# Fitting a nanobody to an acylphosphatase

How do you grip a surface that is both charged and greasy? This site on an acylphosphatase from Alphaproteobacteria mixes glutamates with nonpolar side chains and exposed backbone. A binder has to cover the nonpolar patches while finding partners for any polar groups it takes out of water.

Here a nanobody is mutated step by step, and each variant is compared with the baseline, the best design so far. All structures and outcomes are computed predictions, not measurements.

Target sequence: MHNETTLTGVLVTGKVQGVNYRAWTQEEARSRGLRGWVRNEADGSVRAVLSGPEEAVADMLRAMEKGPPAAKVARVEPEPAEAPDQDGFEILR

Starting nanobody: QLQLVESGGGLVQAGGSMRLSCAASRNIATFIVGWHRQAPGKQRELVAKIYGTTLTYADSVKGRFTISRDNTKNTVYLQMNSLKVEDTAVYYCAAINIGRRLYYWGQGTQVTVSS

The two are predicted to dock like this:
Amino acid sequence: MHNETTLTGVLVTGKVQGVNYRAWTQEEARSRGLRGWVRNEADGSVRAVLSGPEEAVADMLRAMEKGPPAAKVARVEPEPAEAPDQDGFEILR
Amino acid sequence: QLQLVESGGGLVQAGGSMRLSCAASRNIATFIVGWHRQAPGKQRELVAKIYGTTLTYADSVKGRFTISRDNTKNTVYLQMNSLKVEDTAVYYCAAINIGRRLYYWGQGTQVTVSS
């Protein structure tokens, strides 16, 4: 059980704000049963934390490279992250 | 699947030394492996990481801590010397394969430095 859960932060760059990226991310993460959050950053990037089964997180990362139709994702970069405080997947301000 | 198990933590007096171990369930020679720590009320921070022959340290531990790897045992070590009360934290081992972009974490080991 514990060895099936990963916890990965992600920094997403490109044209990813103002294109419904956060709402899309929340919907896609929830459909995969993932915990975490997504937030716009002041520099125009989007940051997220993804926690869940290894393959669900990997699949979510692949989806995030494409994003919603209006997004133009340049990079999806992994980063260390702390466990999310809540059980669901939320948009943070 | 990758499992990481930390060991070696405990209580130590300031100025003392301690070695942490992170045992992996499979070969991790091609992974970026690091130690992170989280003190009460603080955010988790990188302490040291190793990738190939490249070593990286937080400024607060340079010269006191050394990260190393034994690939024959699938184990990464953190040698902590000249310990300070400020080094008190839960220490976590983390590993990432760049291609998969997934972080794997151990459950942590407590290090407590008493004055």

Residues are numbered sequentially along each chain, not by an antibody scheme. Every mutation is in the nanobody, whose variable loops are called CDRs.

## Step 1: Tyr103Met

Problem: Tyr103 in CDR3 lies against the target's Thr8, Pro78, Glu79 and Pro80, with a backbone hydrogen bond to Thr8. Can flexible methionine replace it?

Solution: The mutation is predicted to be severely damaging, and the baseline stays. No reliable binding pose emerges, perhaps because a thin chain cannot cover what a flat ring does.

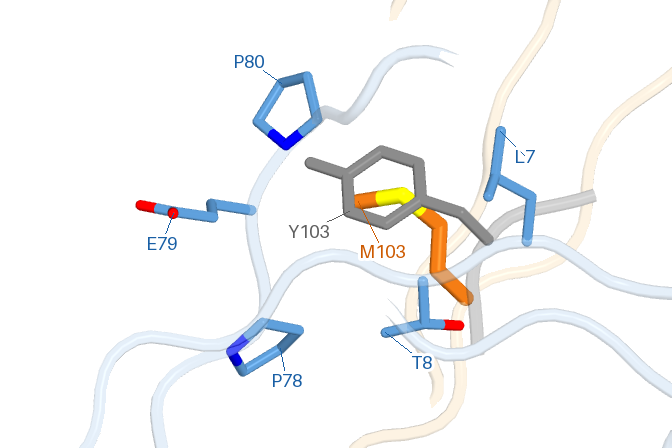
Tyr103Met, with the old side chain in gray, the new one in orange, and target residues Leu7, Thr8, Pro78, Glu79 and Pro80 in blue. Dashes in these pictures mark polar contacts in a single prediction; only those that persist from model to model count as bonds in the text.

## Step 2: Tyr103Ile

Problem: What about branched isoleucine against the same target patch, from Thr8 across to Pro80?

Solution: This variant is also predicted to bind far more weakly, and its placement is uncertain. Hydrophobicity alone seems insufficient, which fits the tendency of aromatic rings to stack on prolines.

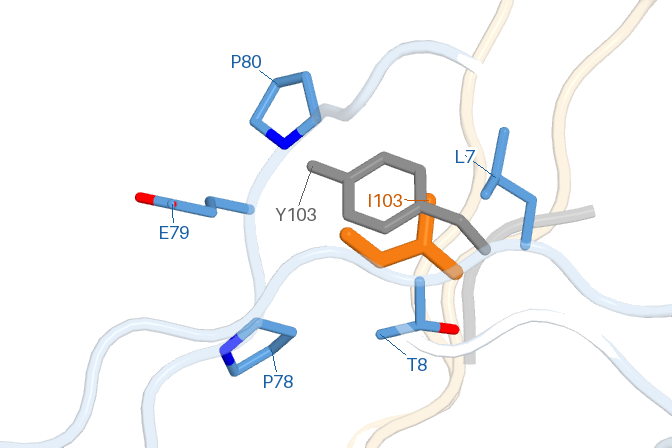
Tyr103Ile beside target residues Thr8, Pro78 and Pro80.

## Step 3: Leu102Trp

Problem: Leu102 in CDR3 rests on Glu54, Val57 and Ala58 of a target helix. How does the larger tryptophan fare?

Solution: Much weaker binding is predicted, so leucine stays. There is no trustworthy pose to inspect, but the indole may be too bulky for this spot.

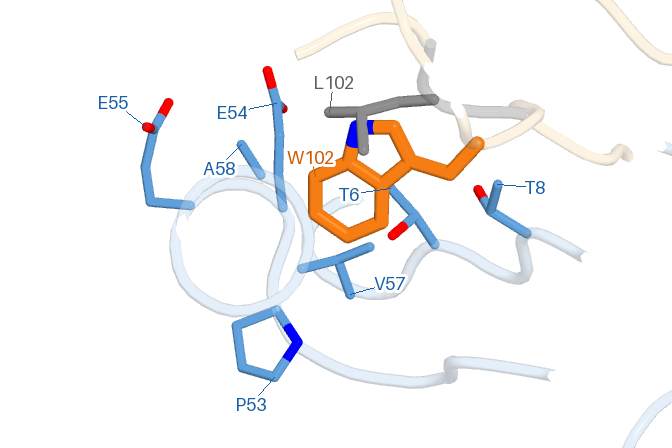
Leu102Trp, laid onto the baseline's pose, with target residues Glu54, Val57 and Ala58.

## Step 4: Arg101Trp

Problem: Arg101 in CDR3 touches the target's Leu61 and Pro78, forms a salt bridge with Glu65 and hydrogen bonds to the Val76 backbone. Does tryptophan suit that setting?

Solution: It is predicted to be highly damaging and is dropped. The complex cannot be modelled with confidence. Tryptophan offers nonpolar surface, but probably cannot make up for arginine's charged tip.

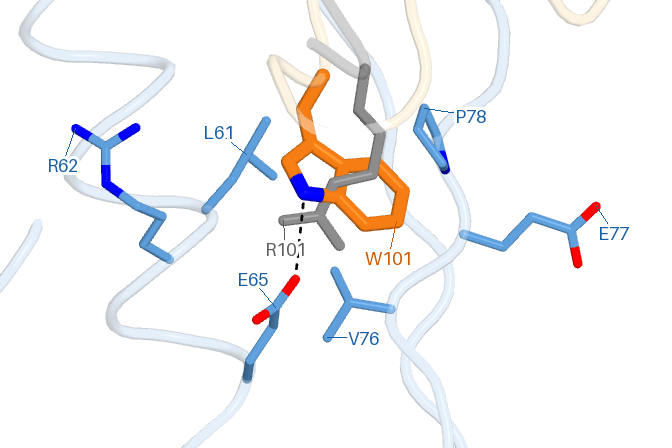
Arg101Trp among target residues Leu61, Glu65, Val76 and Pro78.

## Step 5: Gly99Pro

Problem: Gly99 in CDR3 makes no lasting contact with the target. What happens when the most flexible residue becomes the most constrained?

Solution: The mutation is predicted to be advantageous, and Pro99 joins the baseline. It has no steady target partner either, so direct contacts do not explain the gain. Proline may hold the loop nearer its bound shape.

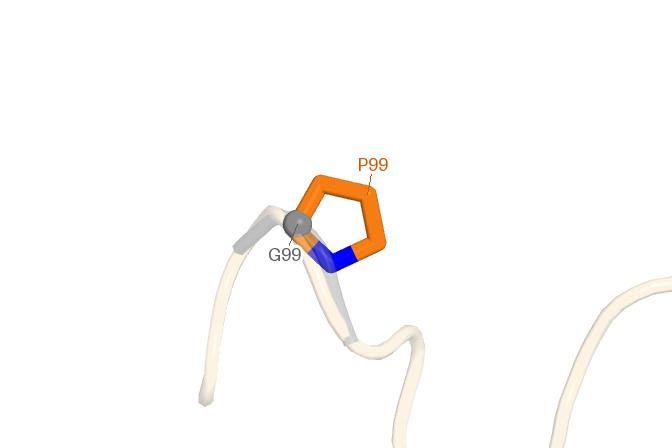
Gly99Pro, with no target residue close enough to draw.

## Step 6: Tyr103Ile

Problem: With Pro99 in place, Tyr103 keeps its earlier contacts and also bonds backbone to backbone with the target's Leu7. How does isoleucine do in this version of the loop?

Solution: Again, predicted binding is far weaker, with no dependable pose. The neighboring proline apparently does not remove the need for tyrosine, which stays.

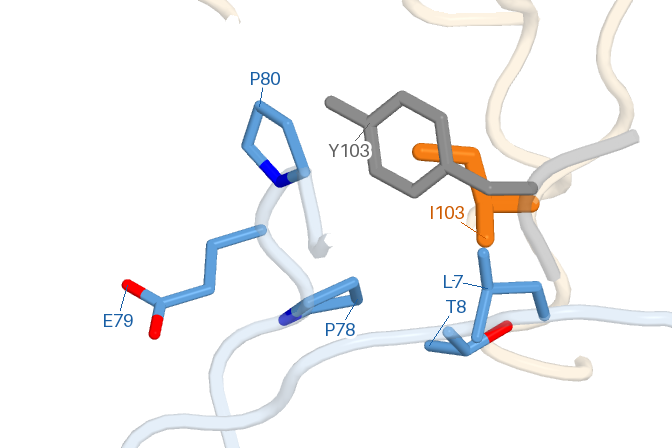
Tyr103Ile with target residues Leu7, Thr8, Pro78 and Pro80.

## Step 7: Arg100Lys

Problem: In the current baseline, Arg100 of CDR3 forms a salt bridge with the target's Glu54. Is lysine, with the same charge, equivalent?

Solution: The swap is predicted to be very damaging, so arginine remains. No clear binding arrangement appears. Arginine's longer reach and flat, hydrogen-bonding guanidinium group may matter beyond its charge.

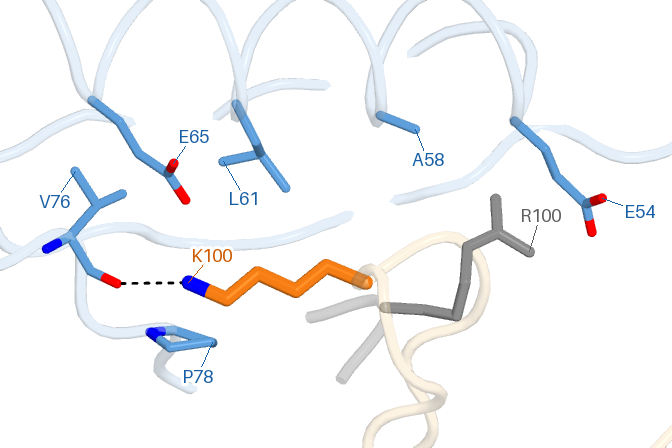
Arg100Lys with target residues including Glu54 and Ala58.

## Step 8: Arg101Met

Problem: Arg101 lies along the target's Leu61 and Pro78 while bonding to Glu65 and Val76. Can methionine, also long and unbranched, take over?

Solution: This variant is predicted to bind much more weakly and is set aside. Its contacts are uncertain, but imitating arginine's stem without its polar end seems inadequate.

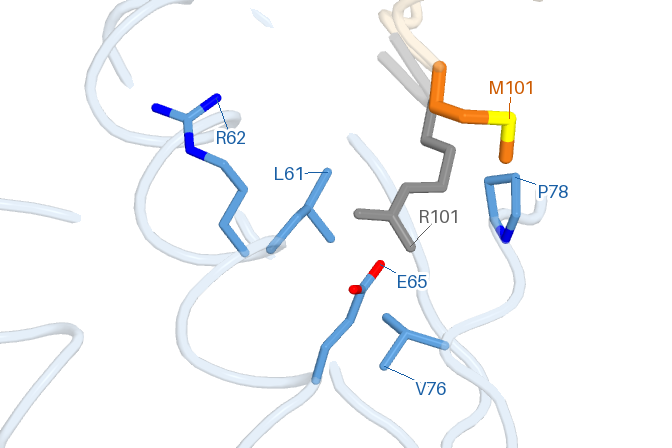
Arg101Met, laid onto the baseline's pose, with target residues Leu61, Glu65, Val76 and Pro78.

## Step 9: Ile32Glu

Problem: Ile32 in CDR1 has no consistent contact with the target. What does a negative charge do here?

Solution: The variant is predicted to bind more tightly, and Glu32 is carried forward with Pro99. The glutamate makes no steady target contact, leaving the cause unclear. An indirect effect on the nanobody's own loops is one possibility.

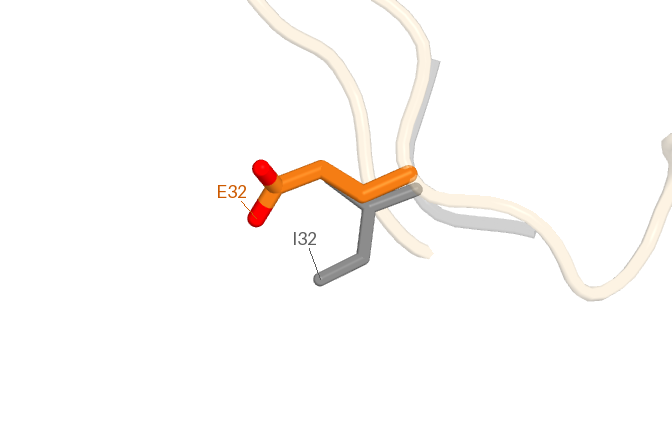
Ile32Glu, with no target residue near enough to show.

## Step 10: Arg101Pro

Problem: What does proline do in place of Arg101, which links the target's helical Leu61 and Glu65 to Val76 and Pro78 on a strand?

Solution: Here proline is predicted to be severely damaging, and the baseline holds. No credible pose results. Proline cannot form the salt bridge and may also distort the loop.

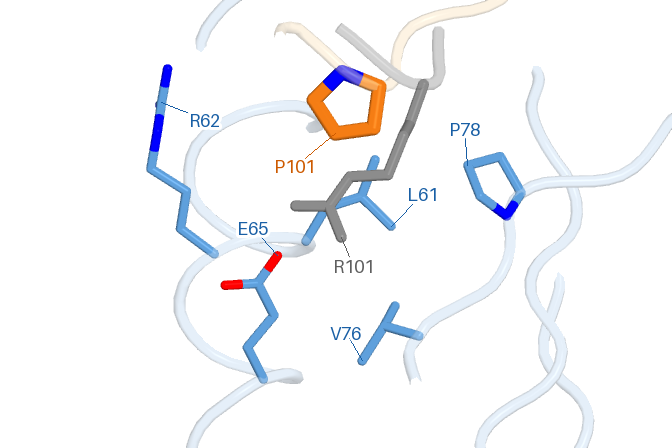
Arg101Pro near target residues Leu61, Glu65, Val76 and Pro78.

## Step 11: Arg101Asn

Problem: Asparagine can donate hydrogen bonds. Can it serve Arg101's polar partners on the target, Glu65 and the Val76 backbone?

Solution: Predicted binding falls sharply, so Arg101 stays. The new contacts cannot be assigned, but asparagine is neutral and probably too short. Together, the replacements suggest that this position needs both length and positive charge.

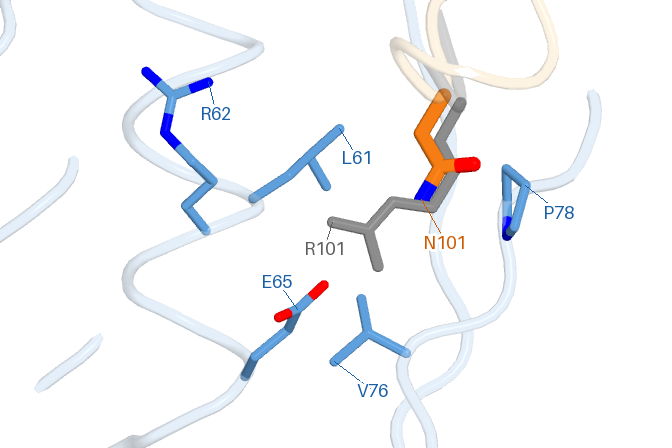
Arg101Asn alongside target residues Leu61, Glu65, Val76 and Pro78.

## Step 12: Ile96Leu

Problem: Ile96 in CDR3 sits against the target's Pro78. Does moving its branch point make a difference?

Solution: Leucine is predicted to be advantageous and enters the baseline. It still touches Pro78, while the nanobody's Tyr104 stops packing against the target's Glu54. Those contacts do not explain the gain, though leucine's shape may fit more comfortably.

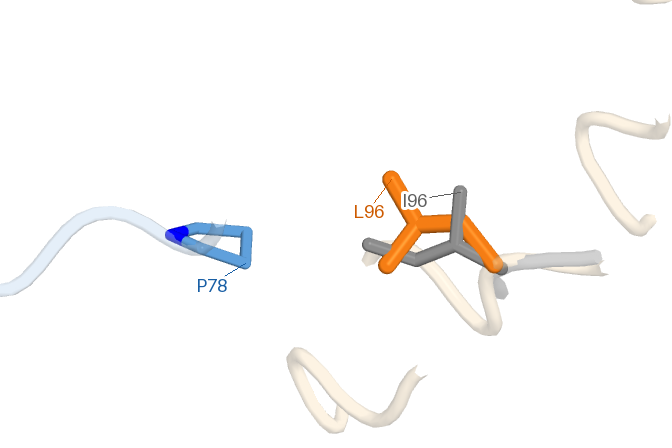
Ile96Leu next to the target's Pro78.

## Step 13: Leu102Asp

Problem: Leu102 meets the target's Glu54, Val57 and Ala58. How does aspartate, similarly branched but charged, compare?

Solution: It is predicted to be strongly damaging and is not kept. No convincing complex emerges. A carboxylate would likely be repelled by Glu54 and be costly to bury against the nonpolar residues.

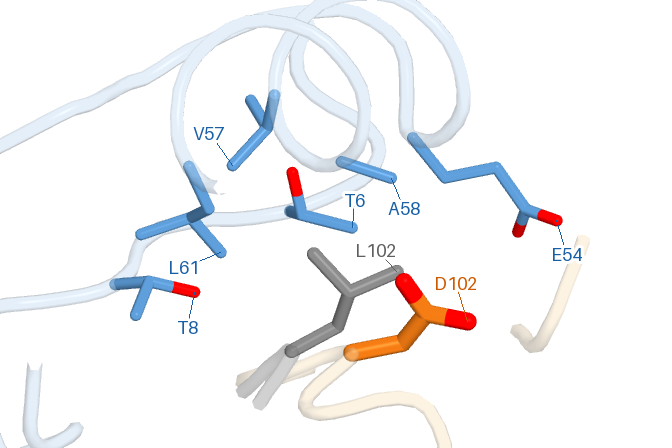
Leu102Asp, laid onto the baseline's pose, with target residues Glu54, Val57 and Ala58.

## Step 14: Leu102Tyr

Problem: Tyrosine offers both a nonpolar ring and a hydroxyl. Does it suit Leu102's place on the target's Glu54, Val57 and Ala58?

Solution: Far weaker binding is predicted, again without a reliable pose, and leucine remains. As with tryptophan, the ring may crowd a space better suited to a compact aliphatic group.

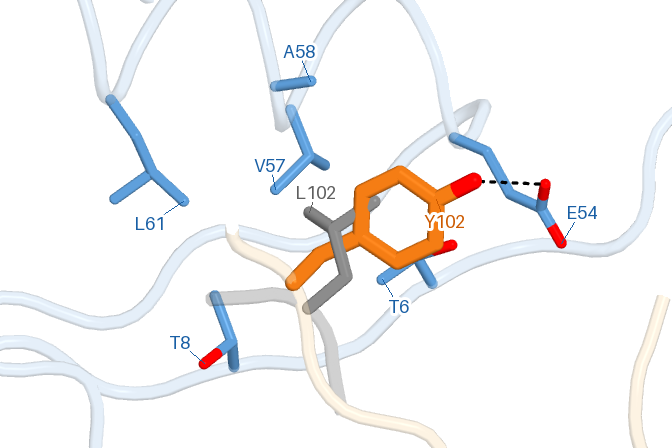
Leu102Tyr with target residues Glu54, Val57, Ala58 and Leu61.

## Step 15: Tyr104Phe

Problem: Tyr104 in CDR3 leans on the target's Thr6 and hydrogen bonds to Glu54. What follows from removing its hydroxyl?

Solution: The mutation is predicted to be tolerated, with little change, so the baseline keeps tyrosine. Phe104 packs against Thr6 and Glu54, and the nanobody's Arg26 gains a salt bridge to Glu54. The lost hydrogen bond may be minor, or offset by these contacts.

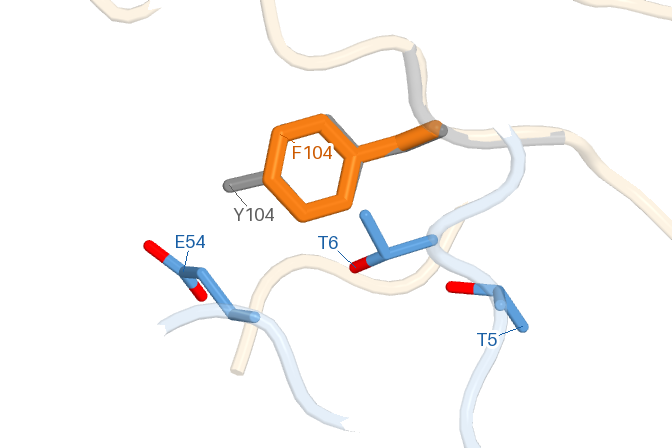
Tyr104Phe beside target residues Thr5, Thr6 and Glu54.

## Step 16: Tyr104Asn

Problem: Can a small amide replace Tyr104's whole ring next to the target's Thr6 and Glu54?

Solution: Predicted binding is about the same, and the baseline is unchanged. Asn104 hydrogen bonds to both residues and still touches Thr6. The nanobody's Gln1 also gains a hydrogen bond to Thr6, and its Trp105 pairs backbones with the target's Thr5. These polar contacts may compensate for the ring.

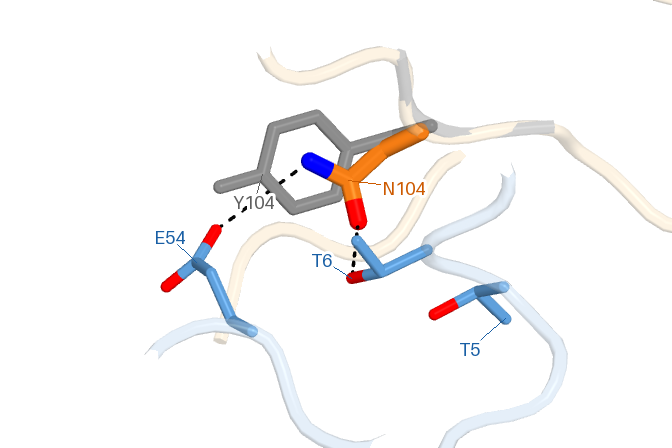
Tyr104Asn with target residues Thr5, Thr6 and Glu54.

## Step 17: Leu96Ser

Problem: Leu96 contacts only Pro78 on the target. Will small, polar serine do?

Solution: The mutation is predicted to be highly damaging, so leucine stays. The pose becomes uncertain, plausibly because serine lacks the nonpolar bulk that leucine and isoleucine both supply.

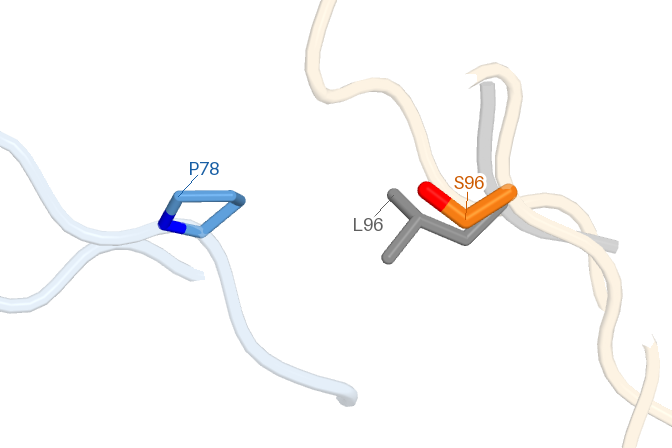
Leu96Ser beside the target's Pro78.

## What this target wants

The best design carries Ile32Glu, Ile96Leu and Gly99Pro, and is predicted to bind far more tightly than the starting nanobody, with a confidently modelled interface.

Final sequence: QLQLVESGGGLVQAGGSMRLSCAASRNIATFEVGWHRQAPGKQRELVAKIYGTTLTYADSVKGRFTISRDNTKNTVYLQMNSLKVEDTAVYYCAALNIPRRLYYWGQGTQVTVSS

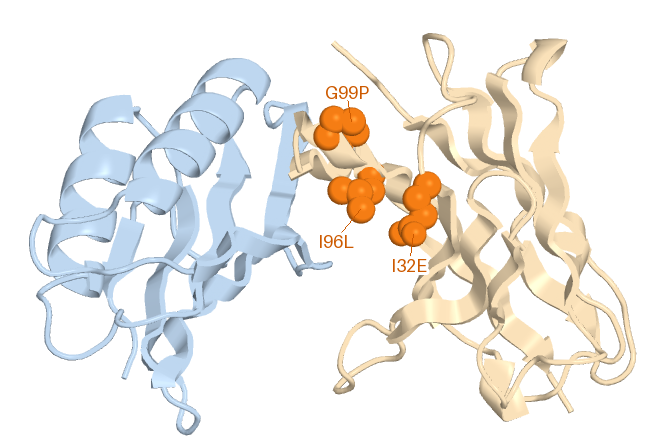
The final complex, with the target in pale blue, the nanobody in pale orange and the side chains that differ from the start as orange spheres.

In the modelled complex, CDR3 carries most of the interface. Framework residues, never varied here, extend it: His36 and Trp105 touch the target's Pro80, Trp105 also engages its Leu7, and Gln38 and Arg44 hydrogen bond to its Glu82.

The predictions favor arginine at nanobody positions 100 and 101, paired in the final design with the target's Glu55 and Glu65, respectively. They favor leucine at 102 against the helix, tyrosine at 103 across the target's Thr8, Pro78 and Pro80, and leucine at 96 on Pro78. Position 104 is more forgiving, accepting phenylalanine or asparagine, while Pro99 and Glu32 appear to help indirectly.

They argue against lysine at 100, neutral residues at 101, aromatic bulk or negative charge at 102, trading the ring at 103 for a nonpolar chain, and a small polar side chain at 96.